Researcher: The target is glutathione peroxidase, with this sequence: MSSDVPESFYDLKPLDKKSQQFDFHQLEGKVVLVVNVASKCGFTPQYKGLEELYKTYHDQGLEILGFPCNQFGRQEPGTDEEIASFCTLNYGVTFPVLKKIDVNGDHADPVYKFLKSKKAGILGFRGIKWNFEKFIIDKQGNVFQRYSSMSTPETLDADIAKLLA

The starting binder is a nanobody, numbered sequentially along its chain: QVQLVESGGGLVQAGGSLRLSCAASGFTSSIVAMAWFRRAPGKEREFVAAIINAGDNTFYTDSVKGRFTISRDHAKNTVSLQMNSLRPEDTAVYYCAAEALVKTTGKVKRYWGQGTRVTVSA

In silico complex, binder last:
């Protein structure tokens, strides 16, 4: 078993866009929405719905983390700074968008190795199948649910509200 | 009413080909994936092939790679499985499966067809 994938969600420490550790211990007690993103994807309008969830629920304990990924159609080729500027300028994104990573394969970030190990996706597959798959983590660090690329952010609202209550 | 109807099964000699088809009807929300599973006599149902609506990506179990091709006709809402170079161990009932969004929750639900029998004789 790989020692680079901790058993607790809160032991994960992915890098932010400046290559500094984003320590997941700061997420204890929060509901967390993790999404792999891309700027050149047909699902890019989902950034607007994600920002609306963030505005609605952030003060109640929701955190949203965007992980740029270039593995699906090479739709996220830019630098971390270009990606962050795109999100802010085009969609008004205010939630953290972290360092670009791989989500599948031997070099997948430990965050995604963890998430995939806890929740299978469509047809029972564990691998990430496209841009804008979503994972919700409850206040105790357990992966509550995984949503396909085609699930729009607004359809997650009821589950987020339930978990925050 | 949601239905998945398979067709195209039958008896074929080893080395031969068959094309299975599955028509989906009655879905009120988006189908996110379609797949073929099979159950050989005395065995559990196993995954054969899938096509994912996002990106139209295809996936196959190892024993059928290079021999089977899954494809989807979005206009007719059908999925097909072209099975070439058939072997006796491909003998099974083949089931179509679809996963569709549950509109109110964004989660998926899996639906199954009744199956179509494929027999491959030596």
């Amino acid at each position: 078993m790989s020692s680079d994938v901790p058993e607790s969600f809160y032991d994960l420490k992915p890098l932010d866009k400046k290559s500094q550790q984003f320590d997941f211990h700061q997420l204890e007690g929060k509901v967390v929405l993790v999404v792999n993103v891309a700027s050149k994807c047909g699902f890019t309008p989902q950034y607007k719905g994600l920002e609306e969830l963030y505005k609605t629920y952030h003060d109640q304990g929701l955190e949203i983390l965007g992980f740029p990924c270039n593995q699906f159609g090479r739709q996220e080729p830019g630098t971390d700074e270009e990606i962050a500027s795109f999100c802010t300028l085009n969609y008004g994104v205010t939630f953290p968008v972290l360092k670009k990573i791989d989500v599948n394969g031997d070099h997948a970030d430990p965050v995604y190795k963890f998430l995939k190990s806890k929740k299978a996706g469509i047809l029972g597959f564990r691998g990430i199948k496209w841009n804008f798959e979503k994972f919700i983590i409850d206040k105790q660090g357990n992966v509550f649910q995984r949503y396909s690329s085609m699930s729009t952010p607004e359809t997650l609202d009821a589950d987020i509200a339930k978990l925050l209550a | 009413q949601v239905q998945l109807v398979e067709s195209g099964g039958g008896l074929v000699q080893a080395g031969g080909s068959l094309r299975l088809s599955c028509a989906a009807s009655g879905f009120t929300s988006s189908i996110v994936a379609m797949a073929w599973f099979r159950r050989a006599p005395g065995k559990e149902r196993e995954f054969v092939a899938a096509i994912i609506n996002a990106g139209d990506n295809t996936f196959y179990t190892d024993s059928v790679k290079g021999r089977f091709t899954i494809s989807r006709d979005h206009a007719k809402n059908t999925v097909s499985l072209q099975m070439n170079s058939l072997r006796p161990e491909d003998t099974a009932v083949y089931y179509c499966a679809a996963e569709a969004l549950v509109k109110t929750t964004g989660k998926v639900k899996r639906y199954w067809g009744q199956g179509t029998r494929v027999t491959v004789s030596a």

Modeller: All structures and effects discussed here come from computation, not from experiment.

Researcher: What happens with R to S at position 110 of the binder?

Modeller: R110, in CDR3, lies against the target's L123. The mutation is strongly disfavored by the calculation, and the candidate has no reliable binding pose. Serine is probably too short to replace the arginine against that leucine. The starting design remains the reference, the best design so far, against which each candidate is compared.

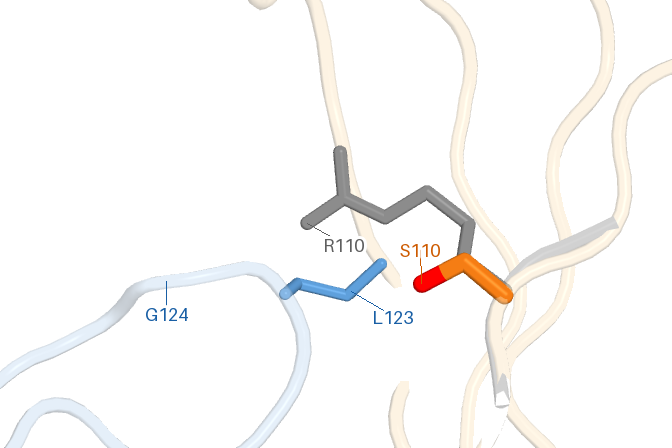
R to S at position 110, overlaid on the reference pose, with the old side chain gray, the new one orange and target residues L123 and G124 blue. These views use one predicted model apiece and draw its polar contacts as dashes; the discussion ignores those that don't recur across predictions.

Researcher: And A to V at position 33?

Modeller: A33, in CDR1, also touches the target's L123. Predicted binding is much weaker with valine, and the complex cannot be modelled with confidence. A likely reason is that the leucine sits too close to leave room for a branched side chain.

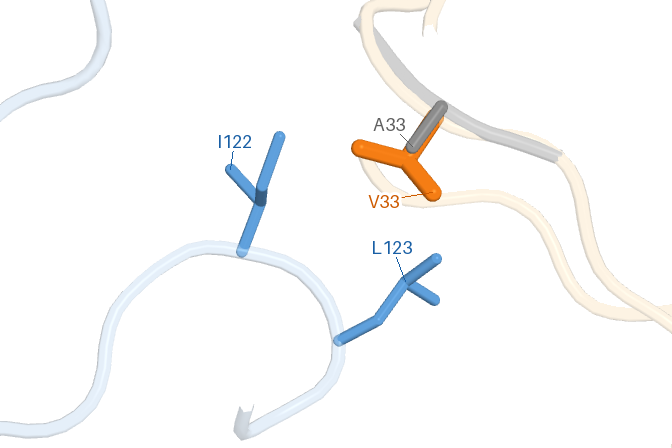
A to V at position 33, overlaid on the reference pose, with target residues I122 and L123.

Researcher: What about G to W at position 106?

Modeller: The backbone of G106, in CDR3, forms a hydrogen bond with the target's S151. Tryptophan is predicted to destabilize the complex severely. No dependable pose emerges, but the large ring may crowd the target, or the loop may need a backbone shape that suits glycine.

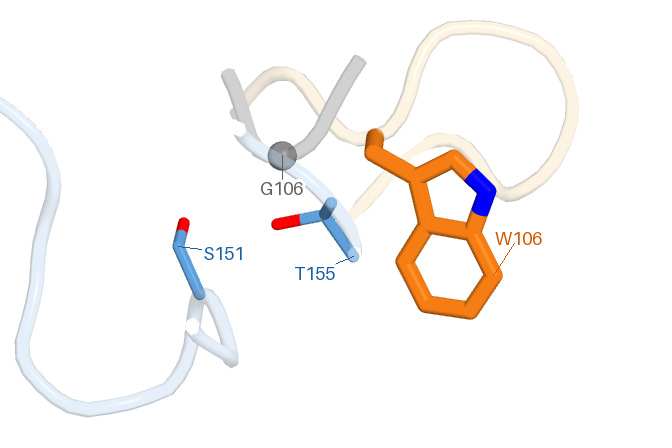
G to W at position 106, with target residues S151 and T155.

Researcher: How does R to K at position 110 fare?

Modeller: This replaces the arginine beside the target's L123 while keeping its charge. It is predicted to weaken binding greatly, and the binder's placement becomes uncertain. Positive charge alone seems insufficient, so arginine's reach or its flat guanidinium group may matter.

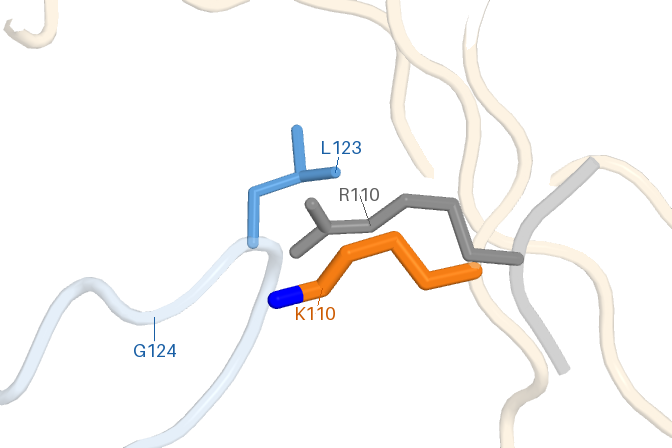
R to K at position 110, with target residues L123 and G124.

Researcher: And R to E at position 110?

Modeller: Here the residue contacting the target's L123 reverses its charge. The calculation heavily disfavors the candidate and yields no trustworthy pose. Since serine, lysine and glutamate all fall far short, the requirement appears specific to arginine.

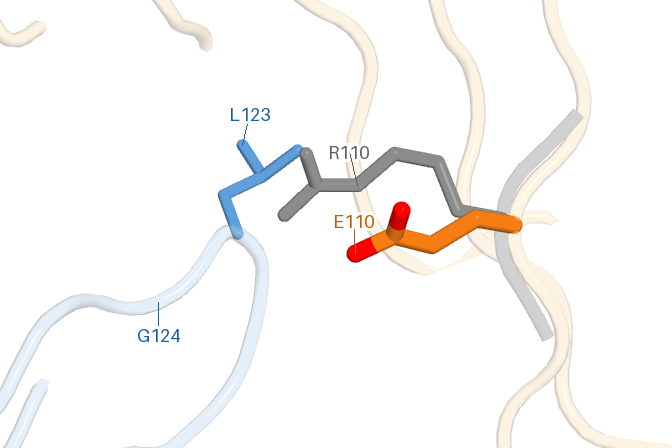
R to E at position 110, overlaid on the reference pose, with target residues L123 and G124.

Researcher: What does K to R at position 107 do?

Modeller: K107, in CDR3, rests against the target's Q145 and Y147 and forms a salt bridge with its D159. Arginine is predicted to strengthen binding, and this candidate becomes the reference. R107 keeps the salt bridge and the Q145 contact, though not the one with Y147 in this model. Its broader charged group may pair better with the aspartate, but no added contact explains the gain.

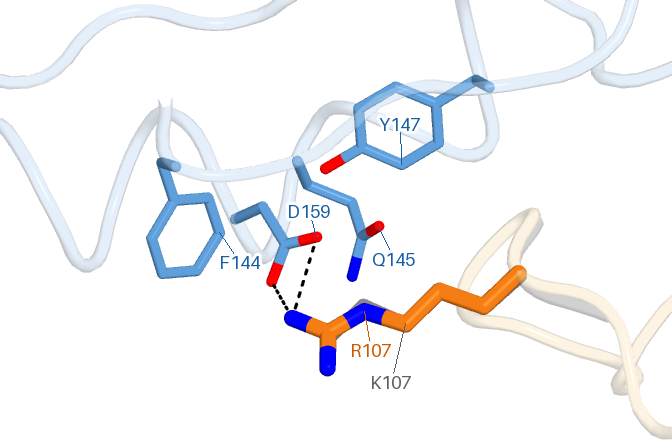
K to R at position 107, with target residues F144, Q145, Y147 and D159.

Researcher: What about N to I at position 57?

Modeller: In the reference, N57 of CDR2 touches the target's W130 and hydrogen bonds to the backbone of its K129. The mutation is predicted to diminish binding and is not kept. Isoleucine still meets W130, but its side chain cannot form a hydrogen bond. Placing a purely nonpolar group beside the target's polar backbone may be the cost.

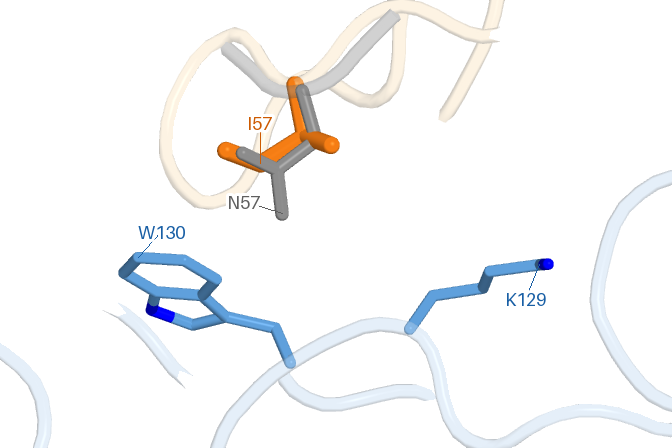
N to I at position 57, with target residues K129 and W130.

Researcher: How about E to R at position 99?

Modeller: E99, in CDR3, fits against the target's I122 and L123 and hydrogen bonds to the L123 backbone. With arginine, predicted binding is far weaker, and the modelled arrangement is unreliable. Glutamate can accept a hydrogen bond from a backbone NH, whereas arginine's side chain is a donor and is longer, so it probably cannot hold this loop in the same way.

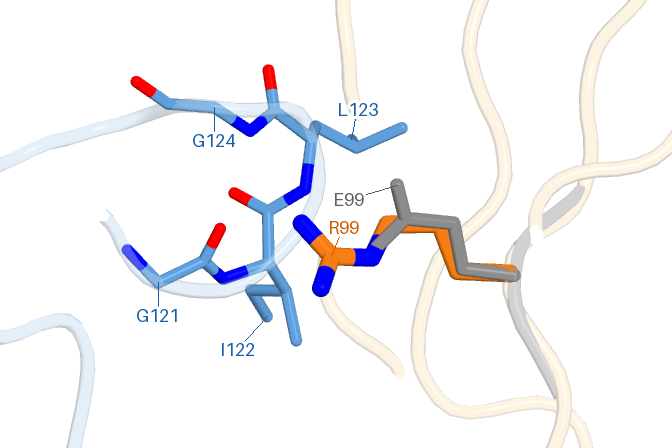
E to R at position 99, overlaid on the reference pose, with target residues G121, I122, L123 and G124.

Researcher: And L to D at position 101?

Modeller: L101, in CDR3, covers the target's M150 and S151. Aspartate is predicted to destabilize the complex. It forms hydrogen bonds to both the backbone and side chain of S151, but the leucine's packing disappears, as does the bond from the binder's G106 to S151. The new polar contacts apparently do not repay those losses, perhaps because a charge is a poor neighbor for methionine.

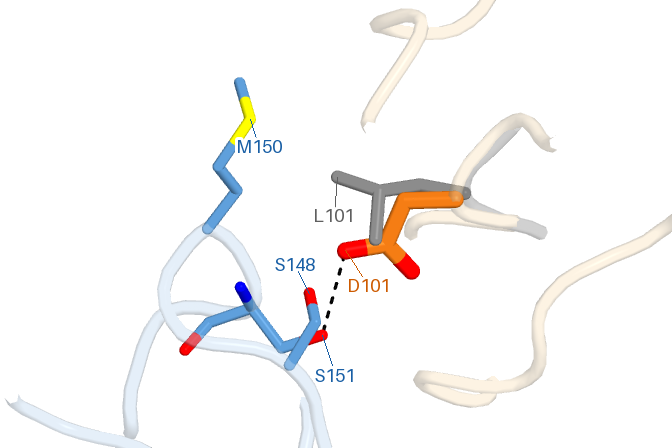
L to D at position 101, with target residues S148, M150 and S151.

Researcher: What comes of V to T at position 108?

Modeller: V108, in CDR3, contacts the target's I122. Threonine is favored by the calculation and joins R107 in the reference. It only grazes the target's I122 and S148, and the binder's N57 loses its hydrogen bond to the target's K129, so the contacts do not explain the gain. A polar residue of similar size may simply suit a lightly buried position.

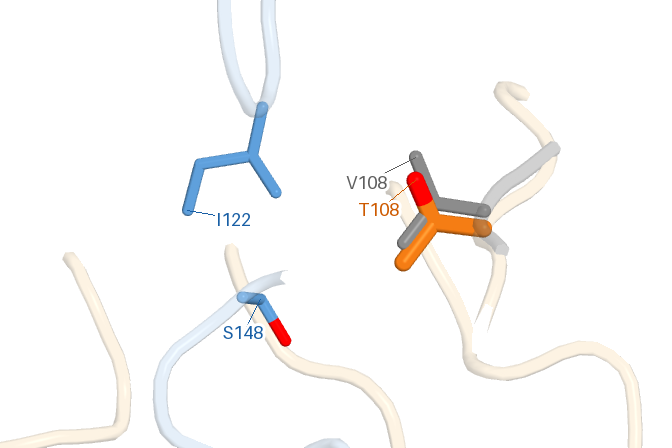
V to T at position 108, with target residues I122 and S148.

Researcher: What about G to H at position 106?

Modeller: G106 still makes its backbone hydrogen bond to the target's S151. Histidine is predicted to diminish binding sharply. It reaches the target's T155, but the S151 bond is gone. As with tryptophan, adding a side chain plausibly displaces this part of CDR3.

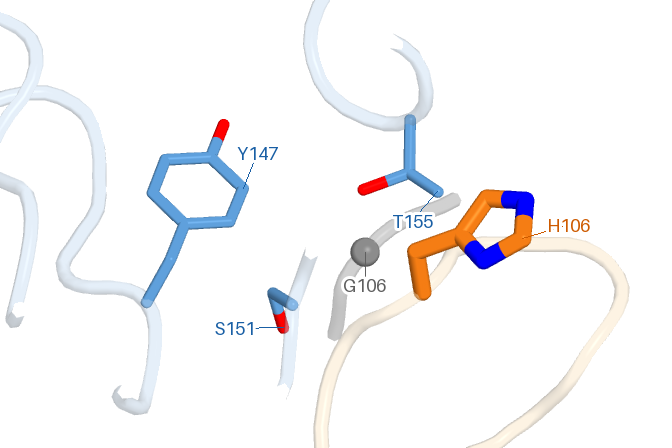
G to H at position 106, with target residues Y147, S151 and T155.

Researcher: And A to W at position 33?

Modeller: The methyl group of A33 sits against the target's L123. Tryptophan is strongly disfavored by the calculation, leaving no convincing pose. Together with the valine result, this suggests a space that admits only a very small side chain.

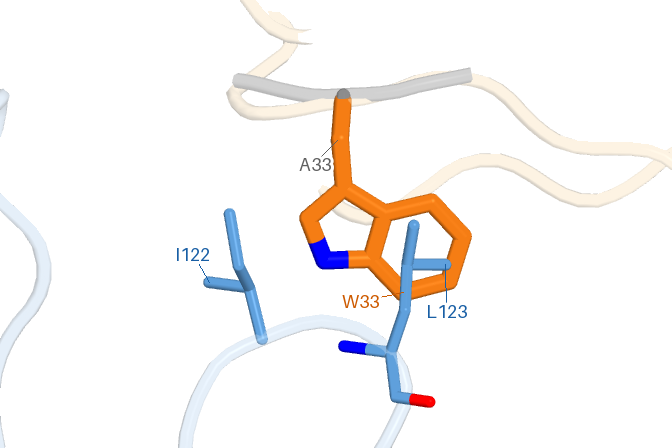
A to W at position 33, overlaid on the reference pose, with target residues I122 and L123.

Researcher: How does N to R at position 57 fare?

Modeller: In the current reference, N57 just contacts the target's W130. Predicted binding is essentially unchanged, so asparagine stays. Arginine keeps that contact and restores the hydrogen bond to the target's K129 backbone, which suggests that the bond alone decides little. Given the isoleucine result, polarity here may matter more than any one contact.

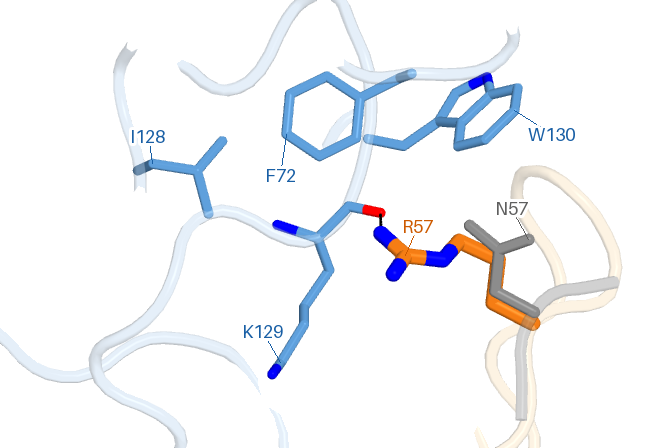
N to R at position 57, with target residues F72, I128, K129 and W130.

Researcher: What does A to L at position 50 do?

Modeller: A50, in CDR2, touches the target's F125. Leucine is predicted to weaken binding. It contacts the target's F125 and K129, while the binder's I52 gains K129 and its F59 gains F125. However, the binder's A33 and I52 lose the target's L123 and I122, respectively. The extra bulk seems to shift the target loop away from more valuable contacts.

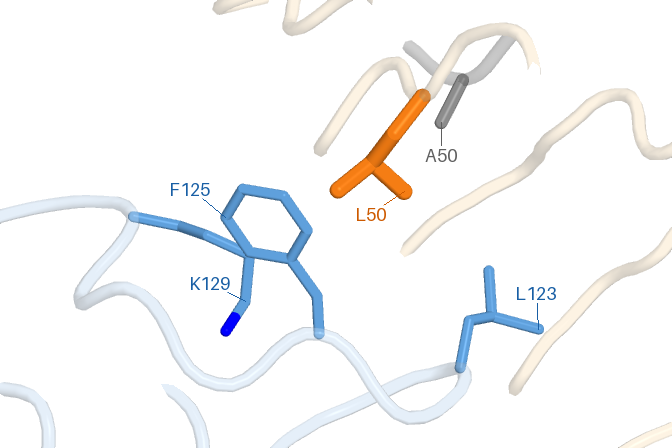
A to L at position 50, with target residues L123, F125 and K129.

Researcher: And F to P at position 59?

Modeller: F59, in CDR2, lies along the target's K129. Proline is predicted to boost binding and is carried forward with R107 and T108. P59 meets the target's F125, and the binder's I52 now reaches both F125 and K129. Meanwhile, binder residues A50, N53 and N57 lose their respective contacts with the target's F125, M150 and W130. The compact ring may let CDR2 fit around F125 well enough to outweigh those losses.

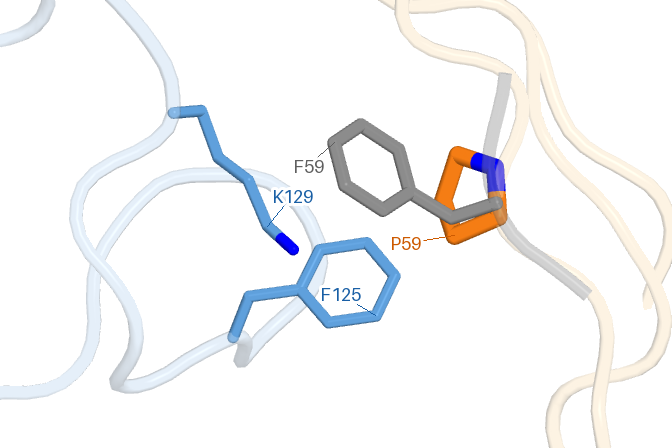
F to P at position 59, with target residues F125 and K129.

Researcher: What happens with G to D at position 106?

Modeller: The reference retains the hydrogen bond from the G106 backbone to the target's S151. Predicted binding is much weaker with aspartate. It trades that bond for a contact with the target's T155 and brings a negative charge near the target's D159. The binder's I52 and R107 also lose the target's I122 and Y147, respectively. Repulsion may contribute, but tryptophan and histidine are also heavily disfavored, so the common cause is probably the loss of glycine.

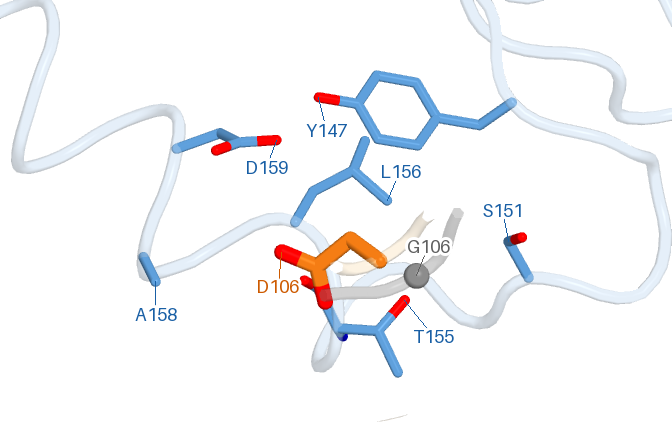
G to D at position 106, with target residues Y147, S151, T155 and D159.

Researcher: How about A to M at position 50?

Modeller: With P59 in place, A50 only brushes the target's L123. Methionine is predicted to destabilize the complex. It reaches the target's L123 and F125, and the binder's N53 regains the target's M150. Yet the binder's A33 and A35 both lose L123, and its I52 loses the target's I122. As with leucine, a larger residue appears to gain contacts at its neighbors' expense.

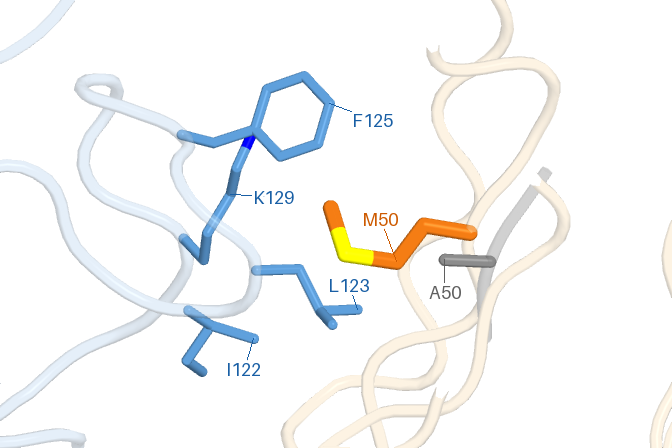
A to M at position 50, with target residues I122, L123, F125 and K129.

Researcher: And S to V at position 30?

Modeller: S30, in CDR1, makes only glancing contact with the target's M150. Predicted binding stays about the same, and the reference keeps serine. Valine's contact with M150 is just as marginal, so this position probably lies too near the edge to matter much.

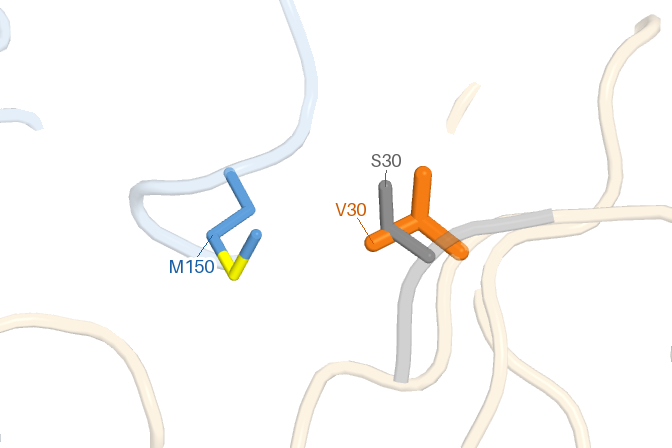
S to V at position 30, with target residue M150.

Researcher: Which design comes out best overall?

Modeller: It combines K to R at position 107, V to T at position 108 and F to P at position 59. Its predicted binding is far stronger than that of the starting design, and its interface is modelled with confidence. Its sequence is: QVQLVESGGGLVQAGGSLRLSCAASGFTSSIVAMAWFRRAPGKEREFVAAIINAGDNTPYTDSVKGRFTISRDHAKNTVSLQMNSLRPEDTAVYYCAAEALVKTTGRTKRYWGQGTRVTVSA

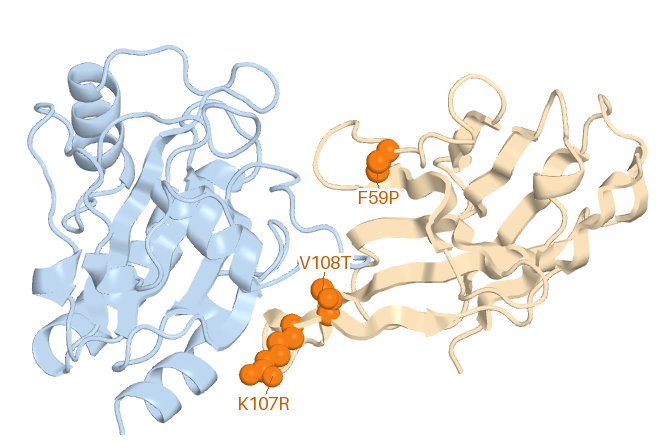
The whole final complex, with the target pale blue, the binder pale orange and the side chains that differ from the start as orange spheres.

Researcher: What does this target want from a binder?

Modeller: The predictions favor a close fit around the target's hydrophobic loop residues I122, L123 and F125. On the binder, A33 and A35 provide small side chains beside L123, E99 hydrogen bonds to its backbone, and R110 lies against it. The binder's I52, P59 and framework residue F47 give F125 nonpolar partners, while its A54 meets the target's F43 and W130. The roles of positions 35, 47, 52 and 54 rest on modelled contacts alone.

Around the target's M150, S151 and D159, the predictions favor a nonpolar leucine at binder position 101, glycine at 106 and arginine at 107 for the salt bridge. Threonine is preferred to valine at 108, and a polar residue appears to suit 57.

They disfavor added bulk at binder positions 33 and 50, a side chain at 106, charge reversal at 99, aspartate at 101 and every tried replacement of R110. Extra contacts are not expected to help when they displace those already holding the target's I122, L123 and S151.